Scientist: A phenylalanine sits on a helix near the start of this target, a PUM-HD domain-containing protein from flowering plants. Here are the sequences.

Target: MSEITFYSLVVEKCLNLAKEEDRIKIIKELMNSPQFLQILQDAYGNYVIQSALKLCKGALNAALVEAIKPHVPVLWSHPYGKKVILSSSNLKK

Starting binder, a 68-residue minibinder: MSELERKVKELKEIIDELVEKNGSFSPDEKAVVFESIEELMESDFSEEKKLRVIKGLIKIAKAMLKAQ

Modelled complex:
């Protein structure tokens, strides 16, 4: 289990428990993380990002989508990253 | 006290505050997070990797707390 998987498990717990206001803050922190691409490609982190996409509405959802888009070419070649792309119609070509 | 130990203490204090003020965490859920931290500390990860994870979690917890 990687340290990114560990981080992602704890973040998922926080997202599931948080009020909407706090979920917004967690998602913004995820998007700005230096490890964002590693999280997208992680065995657990990919699922956390998929959950974040479902939880986000409006401008926050759009911001998360825009944060992922530059990585899409790399994510298609990765088994977990590919799952993130497939989970959202806005990320598919 | 090492930087890692100081940061773990800082994280635990922030989580305690979130339980008291935010109501987002129950005592049982706090216990699960604290056990997860102990598992990380007992792992074979380097201190650098452990510190990176703990610092990342502190950023998350502080972001939740700033709404207060």
């Amino acid at each position: 289990m990687s340290e990114i998987t560990f981080y992602s498990l704890v973040v998922e717990k926080c997202l599931n428990l948080a009020k909407e206001e706090d979920r917004i803050k967690i998602i913004k922190e995820l998007m700005n993380s230096p490890q964002f691409l590693q999280i997208l490609q992680d065995a657990y982190g990919n699922y956390v990002i998929q959950s974040a996409l479902k939880l986000c509405k409006g401008a926050l959802n759009a911001a998360l989508v825009e944060a992922i888009k530059p990585h899409v070419p790399v994510l298609w070649s990765h088994p977990y990253g590919k799952k993130v792309i497939l989970s959202s119609s806005n990320l598919k070509k | 006290m090492s930087e890692l130990e100081r940061k773990v203490k800082e994280l635990k204090e922030i989580i305690d505050e979130l339980v008291e003020k935010n109501g987002s965490f129950s005592p049982d859920e706090k216990a699960v997070v604290f056990e997860s931290i102990e598992e990380l500390m007992e792992s074979d990860f380097s201190e650098e990797k452990k510190l990176r994870v703990i610092k990342g979690l502190i950023k998350i917890a502080k972001a939740m707390l700033k709404a207060q």

How does the binder meet that ring?

Colleague: The ring is target Phe6, and binder helices 2 and 3 lie against it and the surrounding helical surface. Every structure and outcome here is a computed prediction, untested by experiment. Each mutant is compared with the reference, the best design so far.

Scientist: What verdict would you give I60F, in binder helix 3?

Colleague: Very unfavourable; predicted binding drops sharply. Ile60 rests against target Val11, Ile26 and Glu29, whereas the mutant has no reliable placement on the target. The ring may be too bulky for that space.

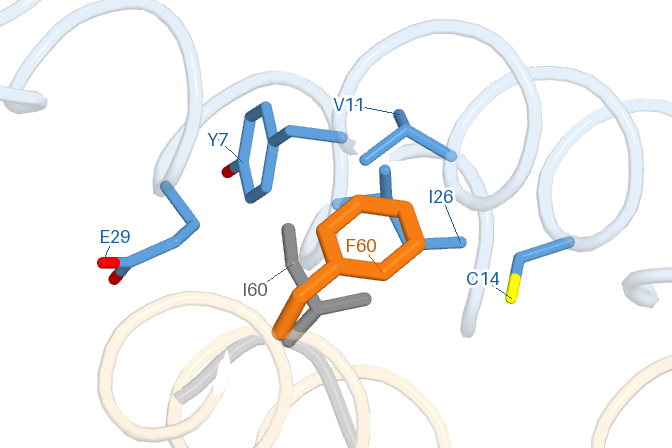
I60F overlaid on the reference pose near target Val11, Ile26 and Glu29, with the old side chain gray, the new one orange and target residues blue. Throughout, dashed lines are the polar contacts of just the one model drawn; the discussion ignores those that don't recur across predictions.

Scientist: Does K59R, next door, weaken binding?

Colleague: No, it is predicted to strengthen it greatly. Lys59 simply lies against target Glu29. Arginine keeps that contact, adds a salt bridge to it and reaches target Pro34. Its broad, charged tip probably pairs better with the carboxylate. This mutant becomes the reference.

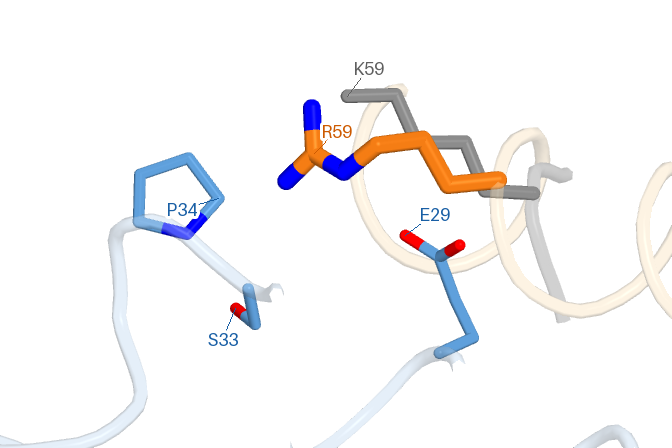
K59R with target Glu29, Ser33 and Pro34.

Scientist: Is binding better after K49Q with I60F, or not?

Colleague: Not. It's predicted to be far worse. In helix 3, Gln49 keeps lysine's contact with target Glu3 and adds a hydrogen bond. Phe60 still touches target Ile26 and Glu29 and reaches Cys14, but binder Val53 loses target Tyr7, and Arg59 packs less against Glu29. Given its earlier result alone, I suspect the ring disturbs its neighbours.

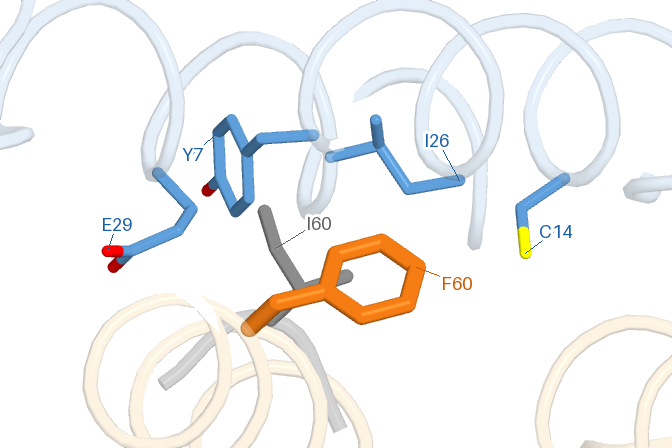
I60F with target Tyr7, Cys14, Ile26 and Glu29.

Scientist: How would you judge V53T with I60L?

Colleague: Unfavourable; modelled binding falls a long way. In helix 3, Val53 touches target Glu3, Phe6 and Tyr7, while threonine retains only Phe6. Leu60 meets the same residues as isoleucine, target Ile26 and Glu29. A hydroxyl may suit the aromatic surface poorly, but either replacement could be responsible.

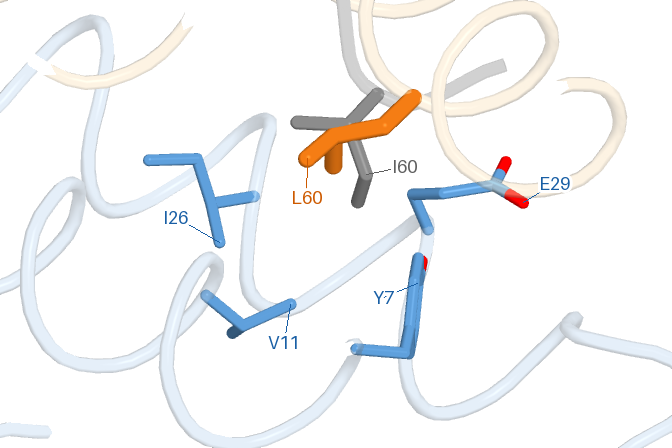
I60L with target Tyr7, Val11, Ile26 and Glu29.

Scientist: Does G56M, also in helix 3, weaken binding?

Colleague: Yes, severely, according to the prediction. Gly56 only grazes target Tyr7, and with methionine there is no dependable pose from which to read a cause. Arg59 remains the only replacement kept.

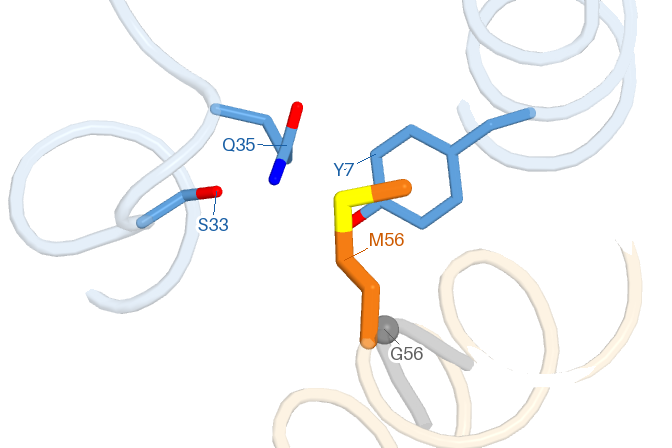
G56M overlaid on the reference pose near target Tyr7, Ser33 and Gln35.

Scientist: Is binding better with D28M and G56M together?

Colleague: Better, yes, as predicted. In helix 2, Asp28 hardly reaches target Leu17, but Met28 settles against it, a more natural partner for a hydrocarbon side chain. Met56 now lies against target Ile4, Tyr7 and Gln35, although binder Val53 gives up Tyr7. Adding D28M reverses the result for G56M, perhaps by steadying the binder's placement, but we don't see D28M alone. Both enter the reference.

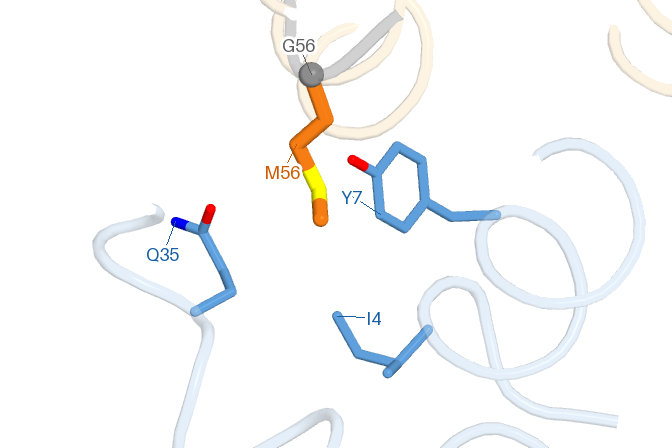
G56M with target Ile4, Tyr7 and Gln35.

Scientist: What's your verdict on E48K?

Colleague: Neutral; predicted binding is flat. Neither side chain at this helix 3 position makes lasting contact with the target, which probably explains why reversing the charge matters so little. The reference keeps Glu48.

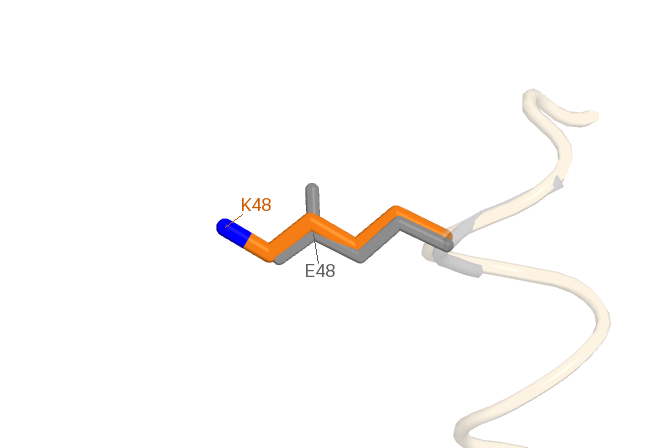
E48K, with no target residue close enough to be drawn.

Scientist: Does V8I with K49Q weaken binding?

Colleague: No, binding looks unaffected in the prediction. Position 8, in helix 1, stays off the interface with either residue. Gln49 again hydrogen-bonds to target Glu3, but gives up lysine's positive charge beside that acid, possibly an even trade. Binder Glu29 also sits near the like-charged target Asp22. Neither replacement is kept here.

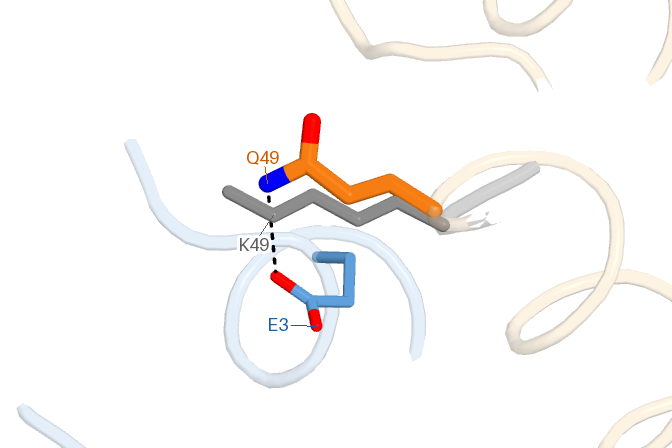
K49Q with target Glu3.

Scientist: Is binding better after V32A with M64F, or not?

Colleague: Not; it's expected to be much worse. Val32, in helix 2, covers target Lys13 and Leu17, while alanine only brushes Lys13. In helix 3, Phe64 retains methionine's packing against target Asp22 and Ile26, but the backbone hydrogen bonds from binder positions 64 and 66 to target Lys25 disappear. Lost coverage, a rigid ring or both could account for it.

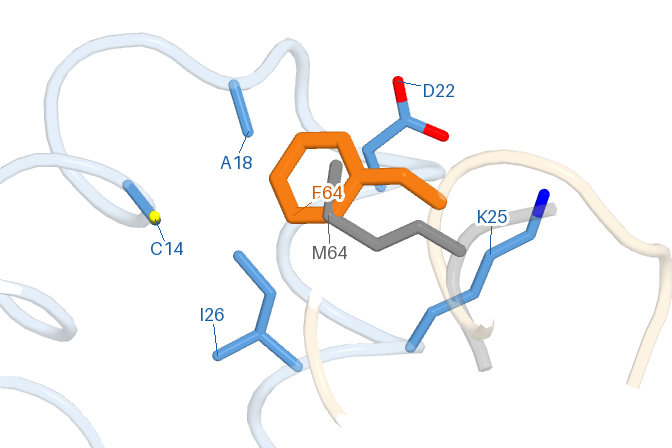
M64F with target Cys14, Ala18, Asp22, Lys25 and Ile26.

Scientist: And your verdict on L40D with M64Q?

Colleague: Strongly unfavourable; predicted binding goes down. Leu40, in helix 2, normally touches target Phe6, and Met64 touches target Asp22 and Ile26. The mutant finds no convincing pose. Putting charged or polar groups against Phe6 and Ile26 probably costs hydrophobic packing, though I can't divide the blame.

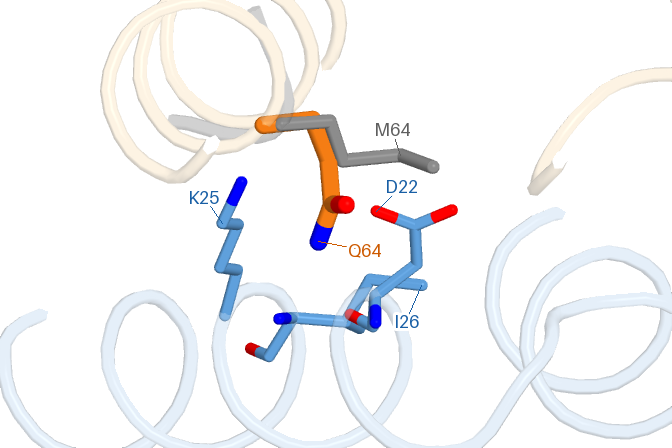
M64Q overlaid on the reference pose near target Asp22, Lys25 and Ile26.

Scientist: Does K49Q with V53A weaken binding?

Colleague: Yes, by a large predicted margin. Gln49 makes its usual hydrogen bond to target Glu3. Val53 packs against that same residue, but alanine scarcely reaches it or Phe6. Binder Ser36 also loses target Val10, and binder Glu39 loses Phe6. Since K49Q looks harmless alongside V8I, the shortened side chain at 53 is the likelier cause.

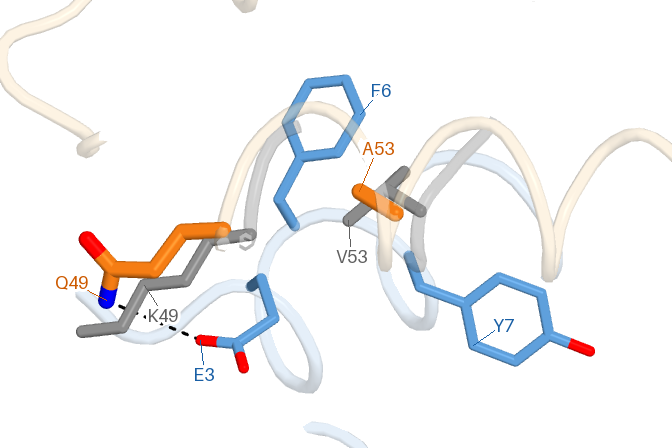
V53A and K49Q with target Glu3, Phe6 and Tyr7.

Scientist: Is binding better after E29V with K49Q?

Colleague: Yes, the prediction improves. Binder Glu29, in helix 2, touches just target Leu17, while valine nestles against Cys14, Leu17 and Ala18. That puts a nonpolar group on a nonpolar patch and removes an acid near target Asp22. Gln49 bonds to target Glu3 again, and binder loop residues Asn22 and Ser24 gain hydrogen bonds to target Asp22 and Glu21, respectively. Valine is the probable driver, though it isn't tested alone. Both replacements join the reference.

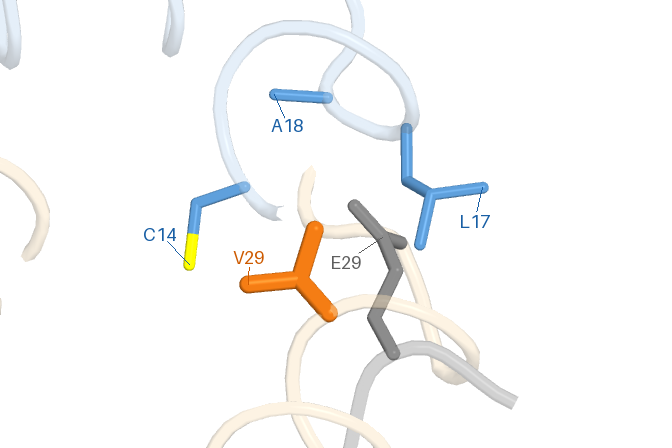
E29V with target Cys14, Leu17 and Ala18.

Scientist: What verdict does G23W get, in that loop?

Colleague: Neutral; modelled binding hardly moves. Tryptophan, like glycine, only skims target Lys19, so its large ring seems to find nothing to settle on. Binder Asn22 loses its hydrogen bond to target Asp22 without evident cost. Gly23 stays.

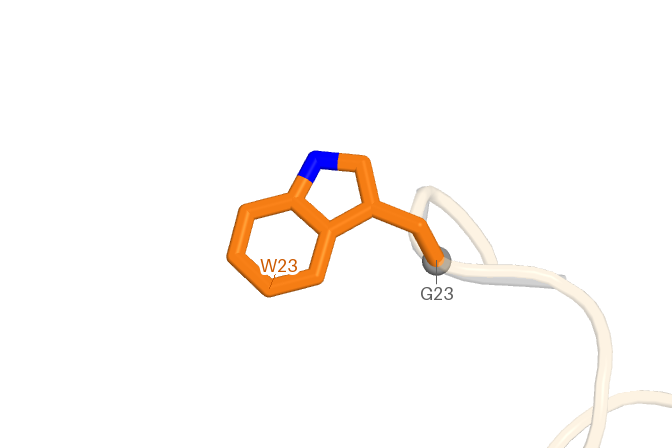
G23W, with no target residue near enough to be shown.

Scientist: Does F45H, in the loop before helix 3, weaken binding?

Colleague: Yes, it is predicted to weaken it a great deal. Phe45 spreads across target Met1, Ser2, Glu3 and Phe6. Histidine hydrogen-bonds to the Met1 backbone but no longer packs against Met1 or Phe6. Farther away, binder Val29 loses target Cys14 and Ala18. The smaller, more polar ring seems a poor substitute on this surface, even with its hydrogen bond.

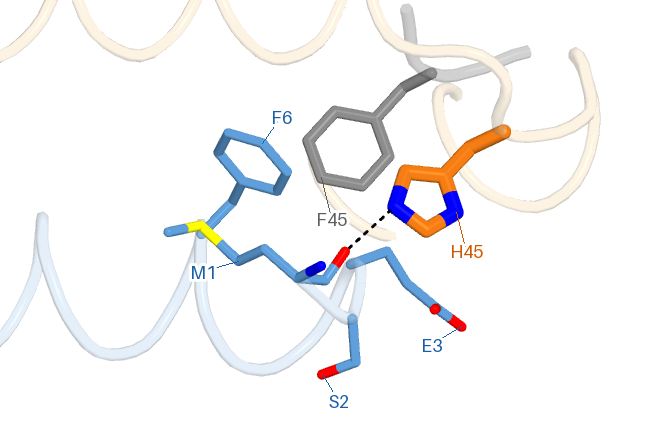
F45H with target Met1, Ser2, Glu3 and Phe6.

Scientist: Is binding better after V32R, or not?

Colleague: Not. It's worse in the prediction. Valine packs against target Lys13 and Leu17. Arginine keeps Leu17 but brings a positive charge close to Lys13, so repulsion is a plausible cause. Binder Met28 also loses Leu17, and the loop's hydrogen bonds to target Glu21 and Asp22 go.

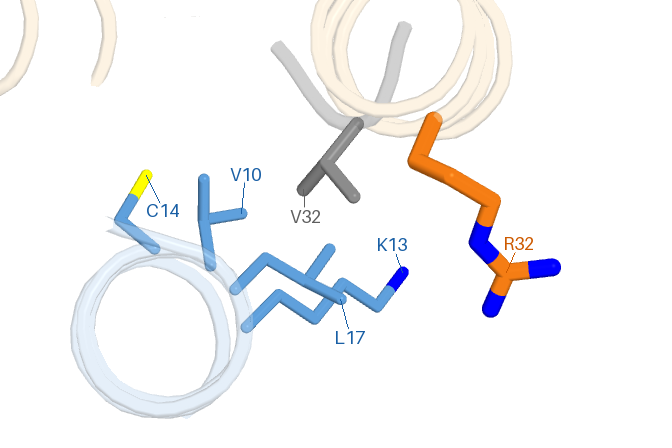
V32R with target Val10, Lys13, Cys14 and Leu17.

Scientist: How would you rate S36H, in helix 2?

Colleague: Unfavourable; expected binding goes down. Histidine keeps serine's contacts with target Phe6 and Val10, and adds packing and a hydrogen bond with Lys13. However, binder Met28 loses target Leu17 and Val29 loses target Cys14. The larger side chain may nudge helix 2 out of place, trading a local gain for losses farther along.

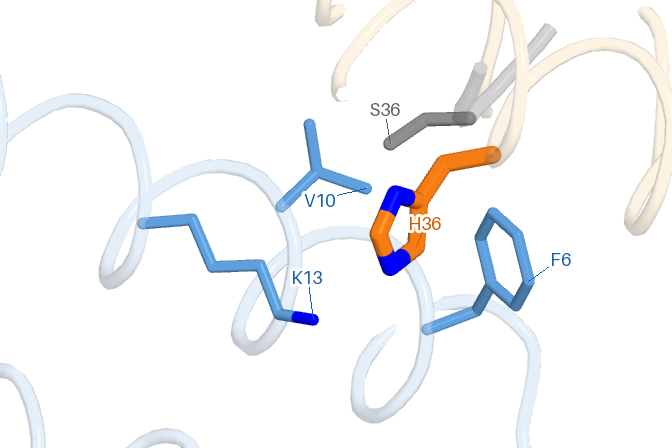
S36H with target Phe6, Val10 and Lys13.

Scientist: Which design comes out best overall?

Colleague: The one carrying D28M, E29V, K49Q, G56M and K59R. It is predicted to bind far better than the start, with a confidently modelled interface.

Its sequence is: MSELERKVKELKEIIDELVEKNGSFSPMVKAVVFESIEELMESDFSEEQKLRVIKMLIRIAKAMLKAQ

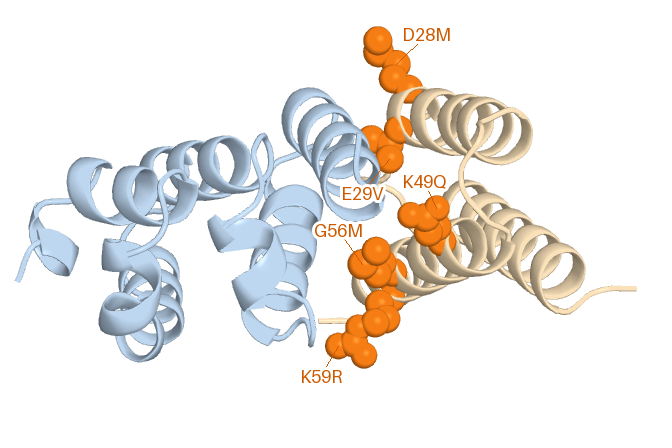
The whole final complex, with the target pale blue, the binder pale orange and side chains that differ from the start as orange spheres.

Scientist: So what does this target want from a binder?

Colleague: The predictions favor continuous, close-fitting nonpolar coverage. Around target Phe6, that means the aromatic Phe45 together with Leu40 and Val53, and a small residue at binder position 36. The patch at target Cys14, Leu17 and Ala18 suits binder Met28, Val29 and Val32. Along target Tyr7 and Ile26, the binder presents Met56, Leu57, Ile60 and Met64, with Met56 favored only in the company of Met28.

The target's acids call for polar partners. Arg59 against target Glu29 is the clearest single predicted gain, while binder Arg52 and Gln49 meet target Glu3. Binder positions 8, 23 and 48 offer little with the replacements tried.

The predictions argue against a ring at binder position 60, histidine at 36 or 45, and positive charge beside target Lys13. Less directly, because those replacements come in pairs, they discourage shrinking Val32 or Val53, putting a ring at 64, or making 40, 53 or 64 polar. An added hydrogen bond here does not appear to repay lost packing.